# Mutations in a minibinder against a DUF5678 domain protein

The target is a DUF5678 domain-containing protein from Chloroflexota, and the sequence used may be a single domain of it. Its site combines a partly acidic helical face, a hydrophobic strand and an arginine-rich C-terminal loop.

Target sequence: MGIVLKEPTLVWQIEQLASQSTRPVEQVLEMAVRTYLDERECDAIHIETEAFWAMHDELLSKFTGQYVAMFHGDVIDYGPDASILEQRVRERLGLLPVLIAPVEPGPRRDLRWRGGRIEAAR

Starting 93-residue minibinder: SLLERLARQLFAGVDVKYVRIRELEDDIYAISVTVLAADAHYVLEQVENFRAGRPNLPEGVSYHPFRPRFEVLSVEEERRGDDVTITVRLRRR

In silico complex, binder last:
């Protein structure tokens, strides 16, 4: 059983890319899917981090001194011990990724890019 | 690009002078990071964390499972005066 692309314009575009790059269509599709999945994972960390800080005042009122588990922009669990929380969340969610963060007073403490320009050679 | 996002995430919080990304072969890439020699250990530490599946996040914060689709193939250092360039070779899986 396979997955089928039904959009004719998309199929045509992928066939053109495969032809232009001298690659099998299947390889182009695999590369595109891998890229999408990789970007989704990078976006997920960012999305959960932004959601945590967007609700930080509310979290302080409810969970100060504890950890919260963020999943798809929501708090799904919490507790005073990060390892116990992680285990409990893992039992519930299996392989789905979760952000676990401590709820503490004070300004936002995320890591920031402080480097110069990034140069990419093509 | 995906590699640029990776580099920014991996070395956020480090005083990086600049980064160069190269594709060496299909699915093989090099990220070269230049820092002051005194700061090189921060870069090396983050590469080790990445290899161990630990994303670069503030103390106490975790994201699990973290499964980037890159495998570290090698880590090389080149010192030039007060600067160190650390080159990480990666395979995209």
């Amino acid at each position: 059983m396979g997955i089928v692309l039904k959009e004719p314009t998309l199929v045509w575009q992928i066939e053109q890319l495969a032809s232009q790059s001298t690659r099998p269509v299947e390889q182009v599709l695999e590369m595109a899917v891998r890229t999408y999945l990789d970007e989704r994972e990078c976006d997920a960390i960012h999305i959960e981090t932004e959601a945590f800080w967007a609700m930080h005042d509310e979290l302080l009122s409810k969970f100060t001194g504890q950890y919260v588990a963020m999943f798809h922009g929501d708090v799904i669990d919490y507790g005073p011990d990060a390892s116990i929380l992680e285990q409990r969340v893992r039992e519930r969610l299996g392989l789905l990724p979760v952000l676990i963060a401590p709820v503490e007073p004070g300004p936002r403490r995320d890591l920031r890019w402080r480097g110069g320009r990034i140069e990419a050679a093509r | 690009s995906l590699l640029e996002r990776l580099a920014r995430q991996l070395f956020a919080g480090v005083d990086v002078k600049y980064v160069r990304i190269r594709e060496l072969e299909d699915d093989i890439y090099a990220i070269s990071v230049t820092v002051l020699a005194a700061d090189a250990h921060y870069v090396l530490e983050q590469v080790e964390n990445f290899r161990a599946g630990r994303p670069n996040l503030p103390e106490g914060v975790s994201y699990h499972p973290f499964r980037p689709r890159f495998e570290v193939l090698s880590v090389e250092e080149e010192r030039r005066g007060d600067d160190v360039t650390i080159t990480v070779r990666l395979r995209r899986r």

All structures, and all judgments of whether binding improves or declines, are computed rather than measured. Each mutant is made from the current lead and replaces it only if predicted to be better. Target residues are labelled as such; all others belong to the binder.

## Arg8→Phe and Asp15→Trp

Arg8, in the first helix, rests against target Trp113 and Ile118, while loop residue Asp15 forms a salt bridge with target Arg114. Against the starting design, the mutant is predicted to be far worse. No reliable complex emerges; added bulk or the loss of the charge pair could be responsible.

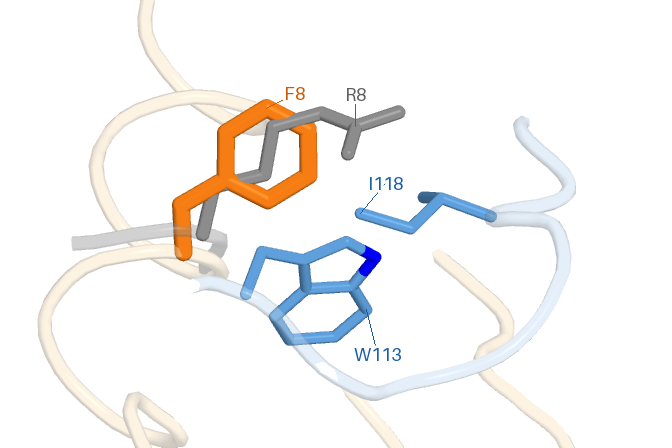
Arg8→Phe overlaid on the starting pose, with the old side chain gray, the new one orange, and target Trp113 and Ile118 blue. The close-ups each come from a single predicted structure, whose polar contacts are dashed; the text follows the consensus of the predictions, so the two can differ.

## Ile21→Phe and Phe66→Met

Ile21, in the first strand, contacts target Ile118 and Ala120 and pairs its backbone with target Glu119 and Ala121. Loop residue Phe66 touches target Ile45. Predicted affinity decreases sharply. The binder cannot be placed with confidence, which suggests that keeping both positions hydrophobic is not enough.

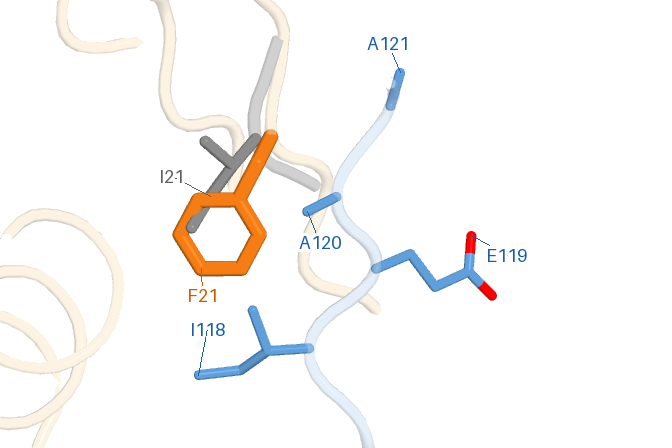
Ile21→Phe overlaid on the lead's pose, with target Ile118, Glu119, Ala120 and Ala121.

## Gly13→Asp, Asp15→Glu and Val16→Pro

Gly13 hydrogen-bonds to target Arg112 and Arg114, and Asp15 pairs with the latter. Val16 lies against target Trp113 and Gly115 and bonds to the backbone of target Gly116. The computed verdict is a large loss, with no dependable pose. Losing glycine's flexibility and valine's amide hydrogen may disrupt backbone pairing.

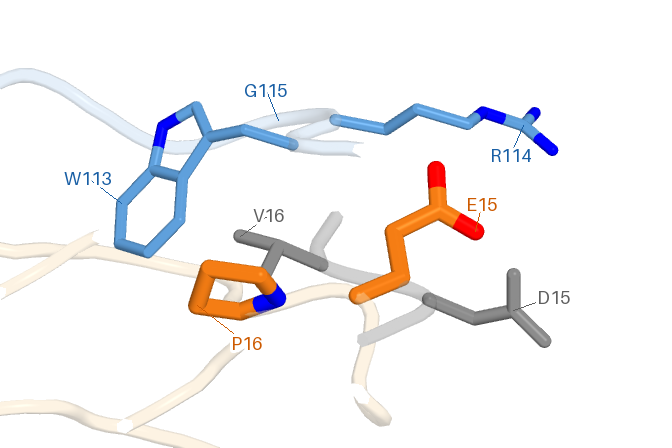
Val16→Pro and Asp15→Glu, with target Trp113, Arg114 and Gly115.

## Phe11→Thr and Val16→Met

Phe11, in the first helix, grazes target Trp113, which Val16 contacts more fully. The mutant is modelled as far worse than the current lead. Its placement is uncertain, though either mutation could disturb packing around the tryptophan.

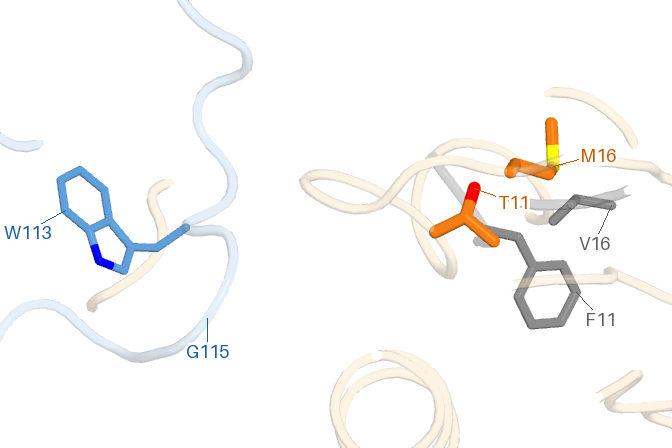
Val16→Met and Phe11→Thr, with target Trp113 and Gly115.

## Arg8→Ser and Asp26→Glu

Arg8 contacts target Trp113 and Ile118, and loop residue Asp26 just reaches target Arg23. The variant's predicted affinity decreases. Glu26 gains a salt bridge to that arginine and new backbone bonds form to target Arg114, but Ser8 keeps only the tryptophan contact. Serine may offer too little nonpolar surface, although its effect is not isolated.

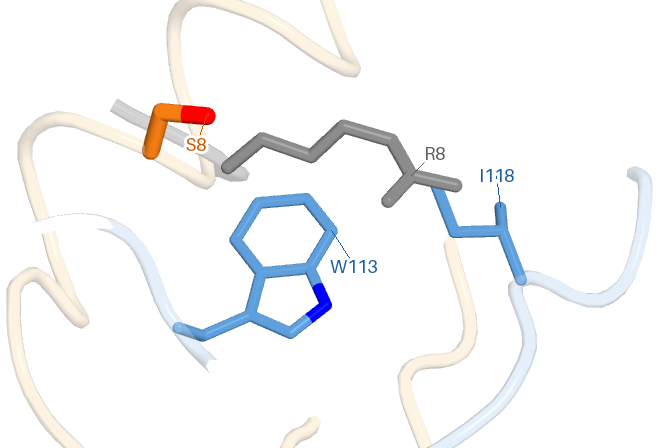
Arg8→Ser, with target Trp113 and Ile118.

## Leu2→Ile, Lys17→Arg and Glu23→Asp

Helical Leu2 sits against target Asp38, while Lys17 and Glu23 in the first strand skim target Gly116 and Ala121, respectively. The prediction is a large loss. No trustworthy pose results, and the contacts do not explain why such conservative changes cost so much.

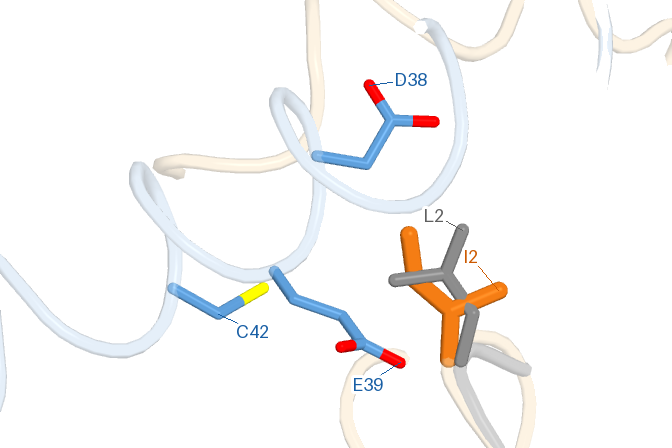
Leu2→Ile overlaid on the lead's pose, with target Asp38, Glu39 and Cys42.

## Glu59→Thr and Pro65→Asn

In the binder's long loop, Glu59 brushes target Pro102, and Pro65 rests on target Leu95 and Pro97. Compared with the current lead, the mutant is predicted to bind better, and both mutations are carried forward.

The pose shifts. Thr59 meets target Leu111, while Asn65 contacts target Ile45 and Pro97 and hydrogen-bonds to the backbone of target Val98, which proline's side chain cannot do. Phe11 settles onto target Trp113 and Val14 pairs with the backbone of target Arg114, while Arg5 loses a salt bridge to target Asp43 and Arg8 leaves target Ile118. Better anchoring of the loop may explain the gain, but neither mutation can be credited alone.

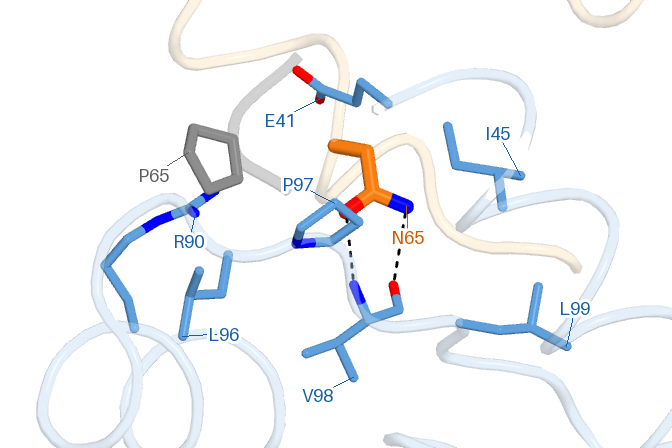
Pro65→Asn, with target Glu41, Ile45, Arg90, Leu96, Pro97, Val98 and Leu99.

## Arg5→Phe and Ser62→His

Helical Arg5 now touches target Cys42. Loop residue Ser62 hydrogen-bonds to target Glu86 and pairs with the backbone of target Ile100. Modelled affinity falls steeply. Phe5 adds target Ile45 and His62 adds target Ala82, but Leu2 loses target Glu41, Phe11 loses target Trp113, and Gly13 loses its bond to target Arg112. The rings may gain local contact at the expense of the wider fit.

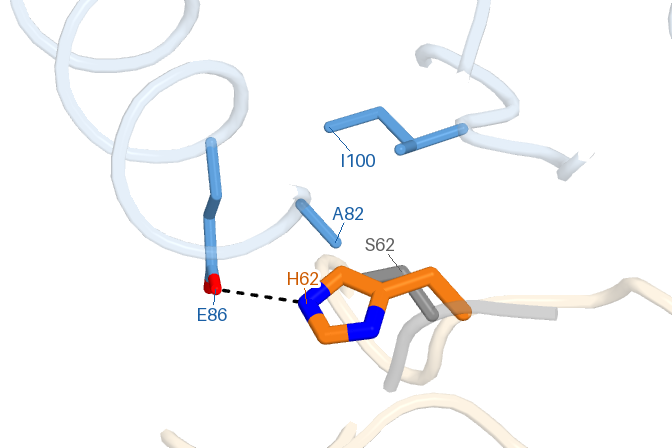
Ser62→His, with target Ala82, Glu86 and Ile100.

## Arg5→Phe and Ile21→Leu

Arg5 contacts target Cys42, and Ile21 makes backbone bonds to target Glu119 and Ala121. The computed result is a large loss, without a reliable pose. Suspicion falls again on Phe5, although leucine also favors strands less than isoleucine does.

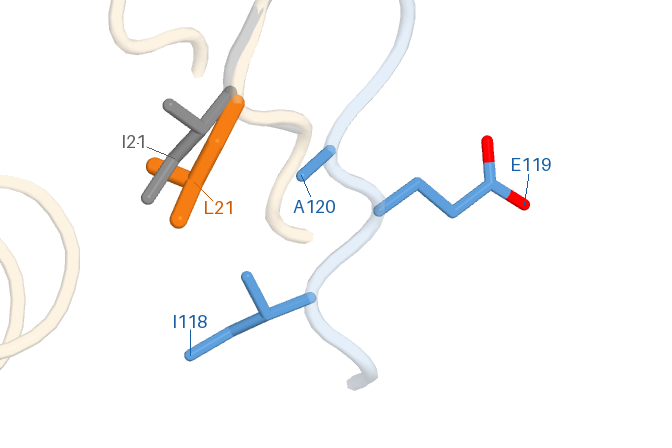
Ile21→Leu overlaid on the lead's pose, with target Ile118, Glu119 and Ala120.

## Ser1→Asp and Pro58→Glu

N-terminal Ser1 lightly touches target Glu39 and Cys42, and loop residue Pro58 grazes target Arg109. The mutant is predicted to be better than the current lead and replaces it. Both new residues make only marginal contact, and Tyr18 leaves target Glu119, so the contacts do not explain the gain. Longer-range attraction between Glu58 and target Arg109 is one possibility.

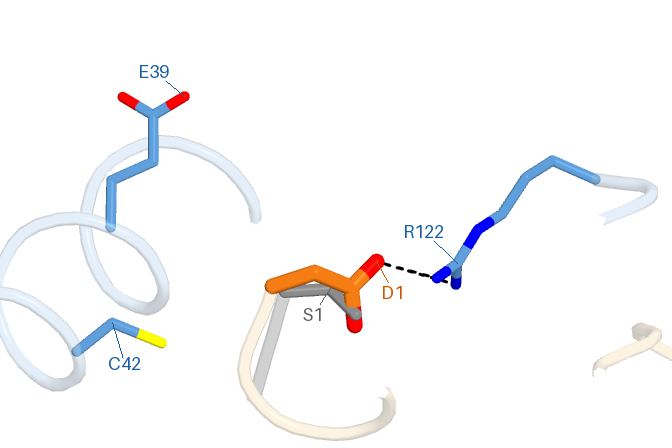
Ser1→Asp, with target Glu39, Cys42 and Arg122.

## Gly13→Arg and Arg20→Pro

The Gly13 backbone bonds to target Arg112 and Arg114, while Arg20, in the first strand, lies against target Glu119. Expected affinity decreases. Arg13 lacks both bonds, and Pro20 scarcely reaches the glutamate. Glycine may permit a loop shape that arginine resists, and proline probably distorts the strand.

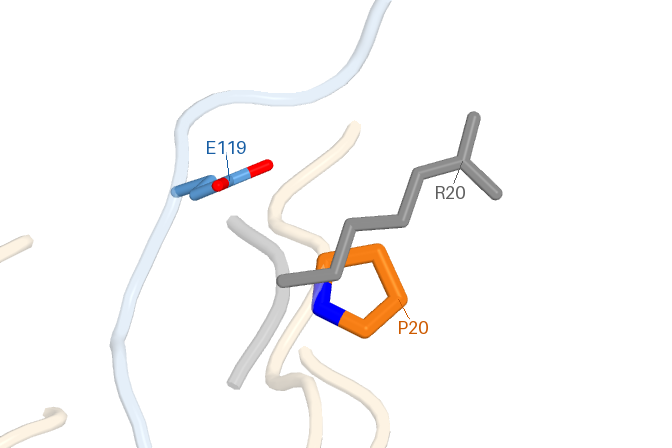
Arg20→Pro, with target Glu119.

## Arg5→Phe and Ser62→His in the Asp1/Glu58 background

Here Arg5 rests on target Ile45, and Ser62 still engages target Glu86 and Ile100. The predicted verdict is a large loss. This time no credible pose is found, and the repeated result suggests that the pair fits poorly in either background.

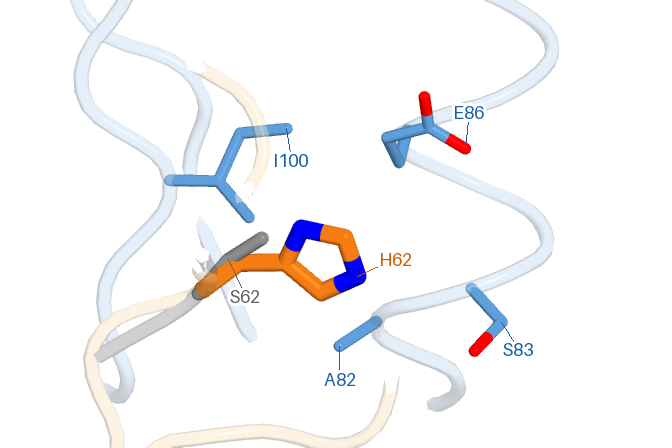
Ser62→His, with target Ala82, Ser83, Glu86 and Ile100.

## Asp1→Ser, Arg8→Val and Val61→Ile

Asp1 grazes target Cys42, and loop residue Val61 skims target Leu99 through Pro102. Arg8 contacts target Trp113 but lies near the like charge of target Arg112. Relative to the current lead, the mutant is computed to be better, and all three mutations are kept.

Val8 and Ile61 both reach target Leu111, Glu58 forms a salt bridge with target Arg109, and the restored Ser1 remains peripheral. Relief of charge repulsion and fuller hydrophobic cover of the leucine plausibly contribute, though their effects cannot be separated.

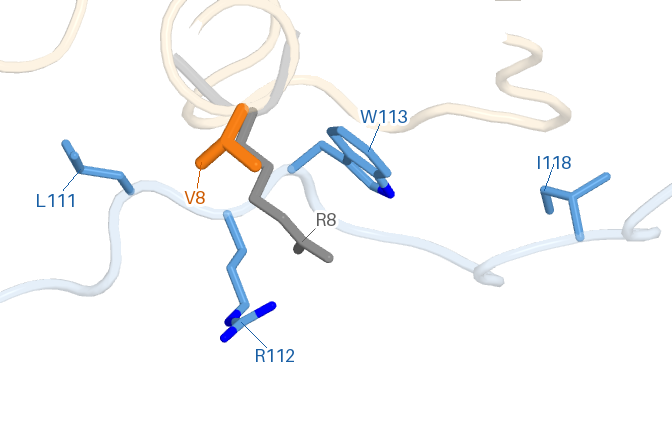
Arg8→Val, with target Leu111, Arg112, Trp113 and Ile118.

## Glu58→Asp and Tyr63→Glu

Glu58 holds target Arg109 through a salt bridge and a backbone hydrogen bond, while Tyr63, in the same loop, has no stable target contact. Predicted affinity drops greatly. Asp58 loses both interactions, Glu63 lands on target Ile45, and His64 loses its contact with target Val89 and a bond to target Arg90. Aspartate may be too short, and a charge beside isoleucine is probably costly.

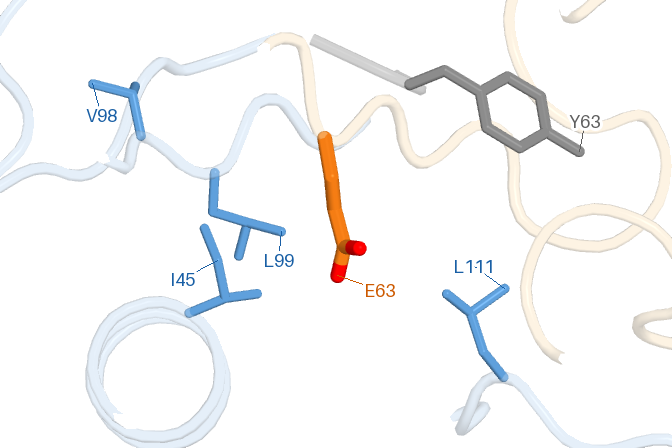
Tyr63→Glu, with target Ile45, Val98, Leu99 and Leu111.

## Arg5→Trp and Glu58→Asn

Arg5 touches target Cys42, and Glu58 pairs with target Arg109. The modelled outcome is a loss. Trp5 spreads over target Cys42, Ile45 and His46, but neutral Asn58 keeps only the backbone bond, and Ile61 leaves target Leu111. The extra aromatic contact apparently does not make up for these losses.

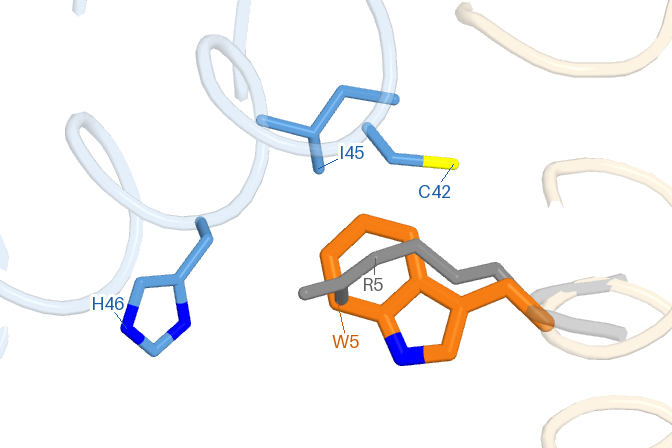
Arg5→Trp, with target Cys42, Ile45 and His46.

## Gly13→Asp, Val16→Pro and Asn65→Ser

Gly13 lies loosely along target Leu111 through Arg114. Val16 contacts target Trp113 and pairs with the backbone of target Arg114, and Asn65 engages target Ile45, Pro97 and Val98. The mutant is predicted to be far worse than the current lead and has no well-defined pose. Asp13 and Pro16 also appeared together in an earlier large loss, so Ser65 need not be the cause.

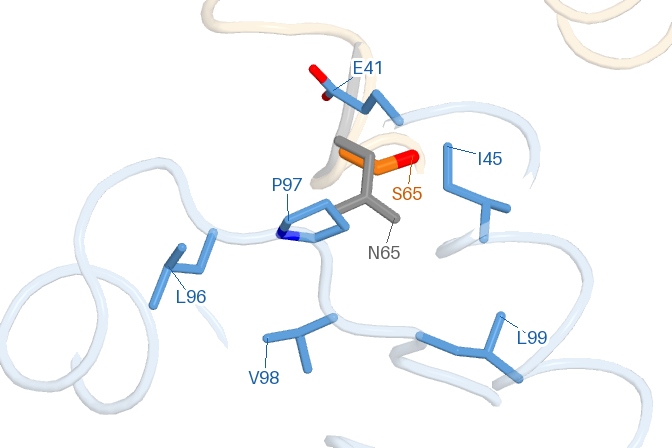
Asn65→Ser overlaid on the lead's pose, with target Glu41, Ile45, Leu96, Pro97, Val98 and Leu99.

## The final design and the target's preferences

The best design carries Arg8→Val, Pro58→Glu, Glu59→Thr, Val61→Ile and Pro65→Asn. It is predicted to bind far better than the start, with a confidently modelled interface.

Final sequence: SLLERLAVQLFAGVDVKYVRIRELEDDIYAISVTVLAADAHYVLEQVENFRAGRPNLETGISYHNFRPRFEVLSVEEERRGDDVTITVRLRRR

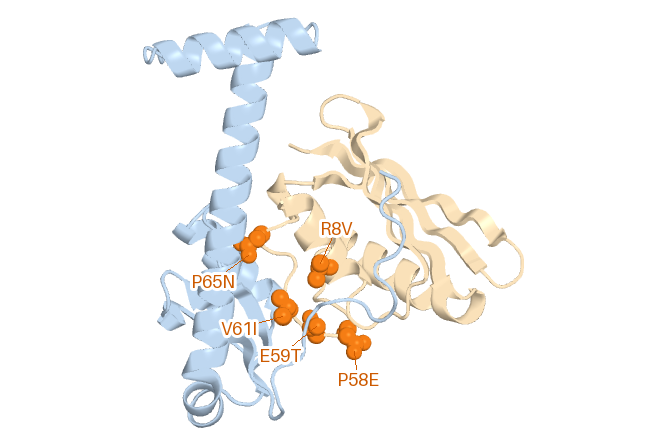
The final complex, with the target pale blue, the binder pale orange and side chains that differ from the start as orange spheres.

Along the target's C-terminal loop, the predictions favor compact, uncharged side chains (Val8, Ala12, Thr59 and Ile61) around target Leu111, and hydrophobic ones (Phe11, Val16 and Val19) around target Trp113. Val14 and Val16 supply backbone bonds to target Arg114, and glutamate at position 58 has the charge and reach for target Arg109.

At the target's strand and helices, they favor polar groups that both pack and hydrogen-bond: Ser62 with target Glu86 and Ile100, His64 with target Arg90, and Asn65 with the backbone of target Val98. Leu2 lies against the acidic helix, where Arg69 and Arg92 pair with target Glu41 and Asp38, respectively.

The predictions disfavor mutants with aromatics at position 5, proline at 16 or 20, a replacement for Gly13 or Ile21, a shorter side chain in place of Glu58, or glutamate at 63. Each was tested only alongside other mutations, so these cautions are inferences. Added local contact is a poor guide when established contacts elsewhere are lost.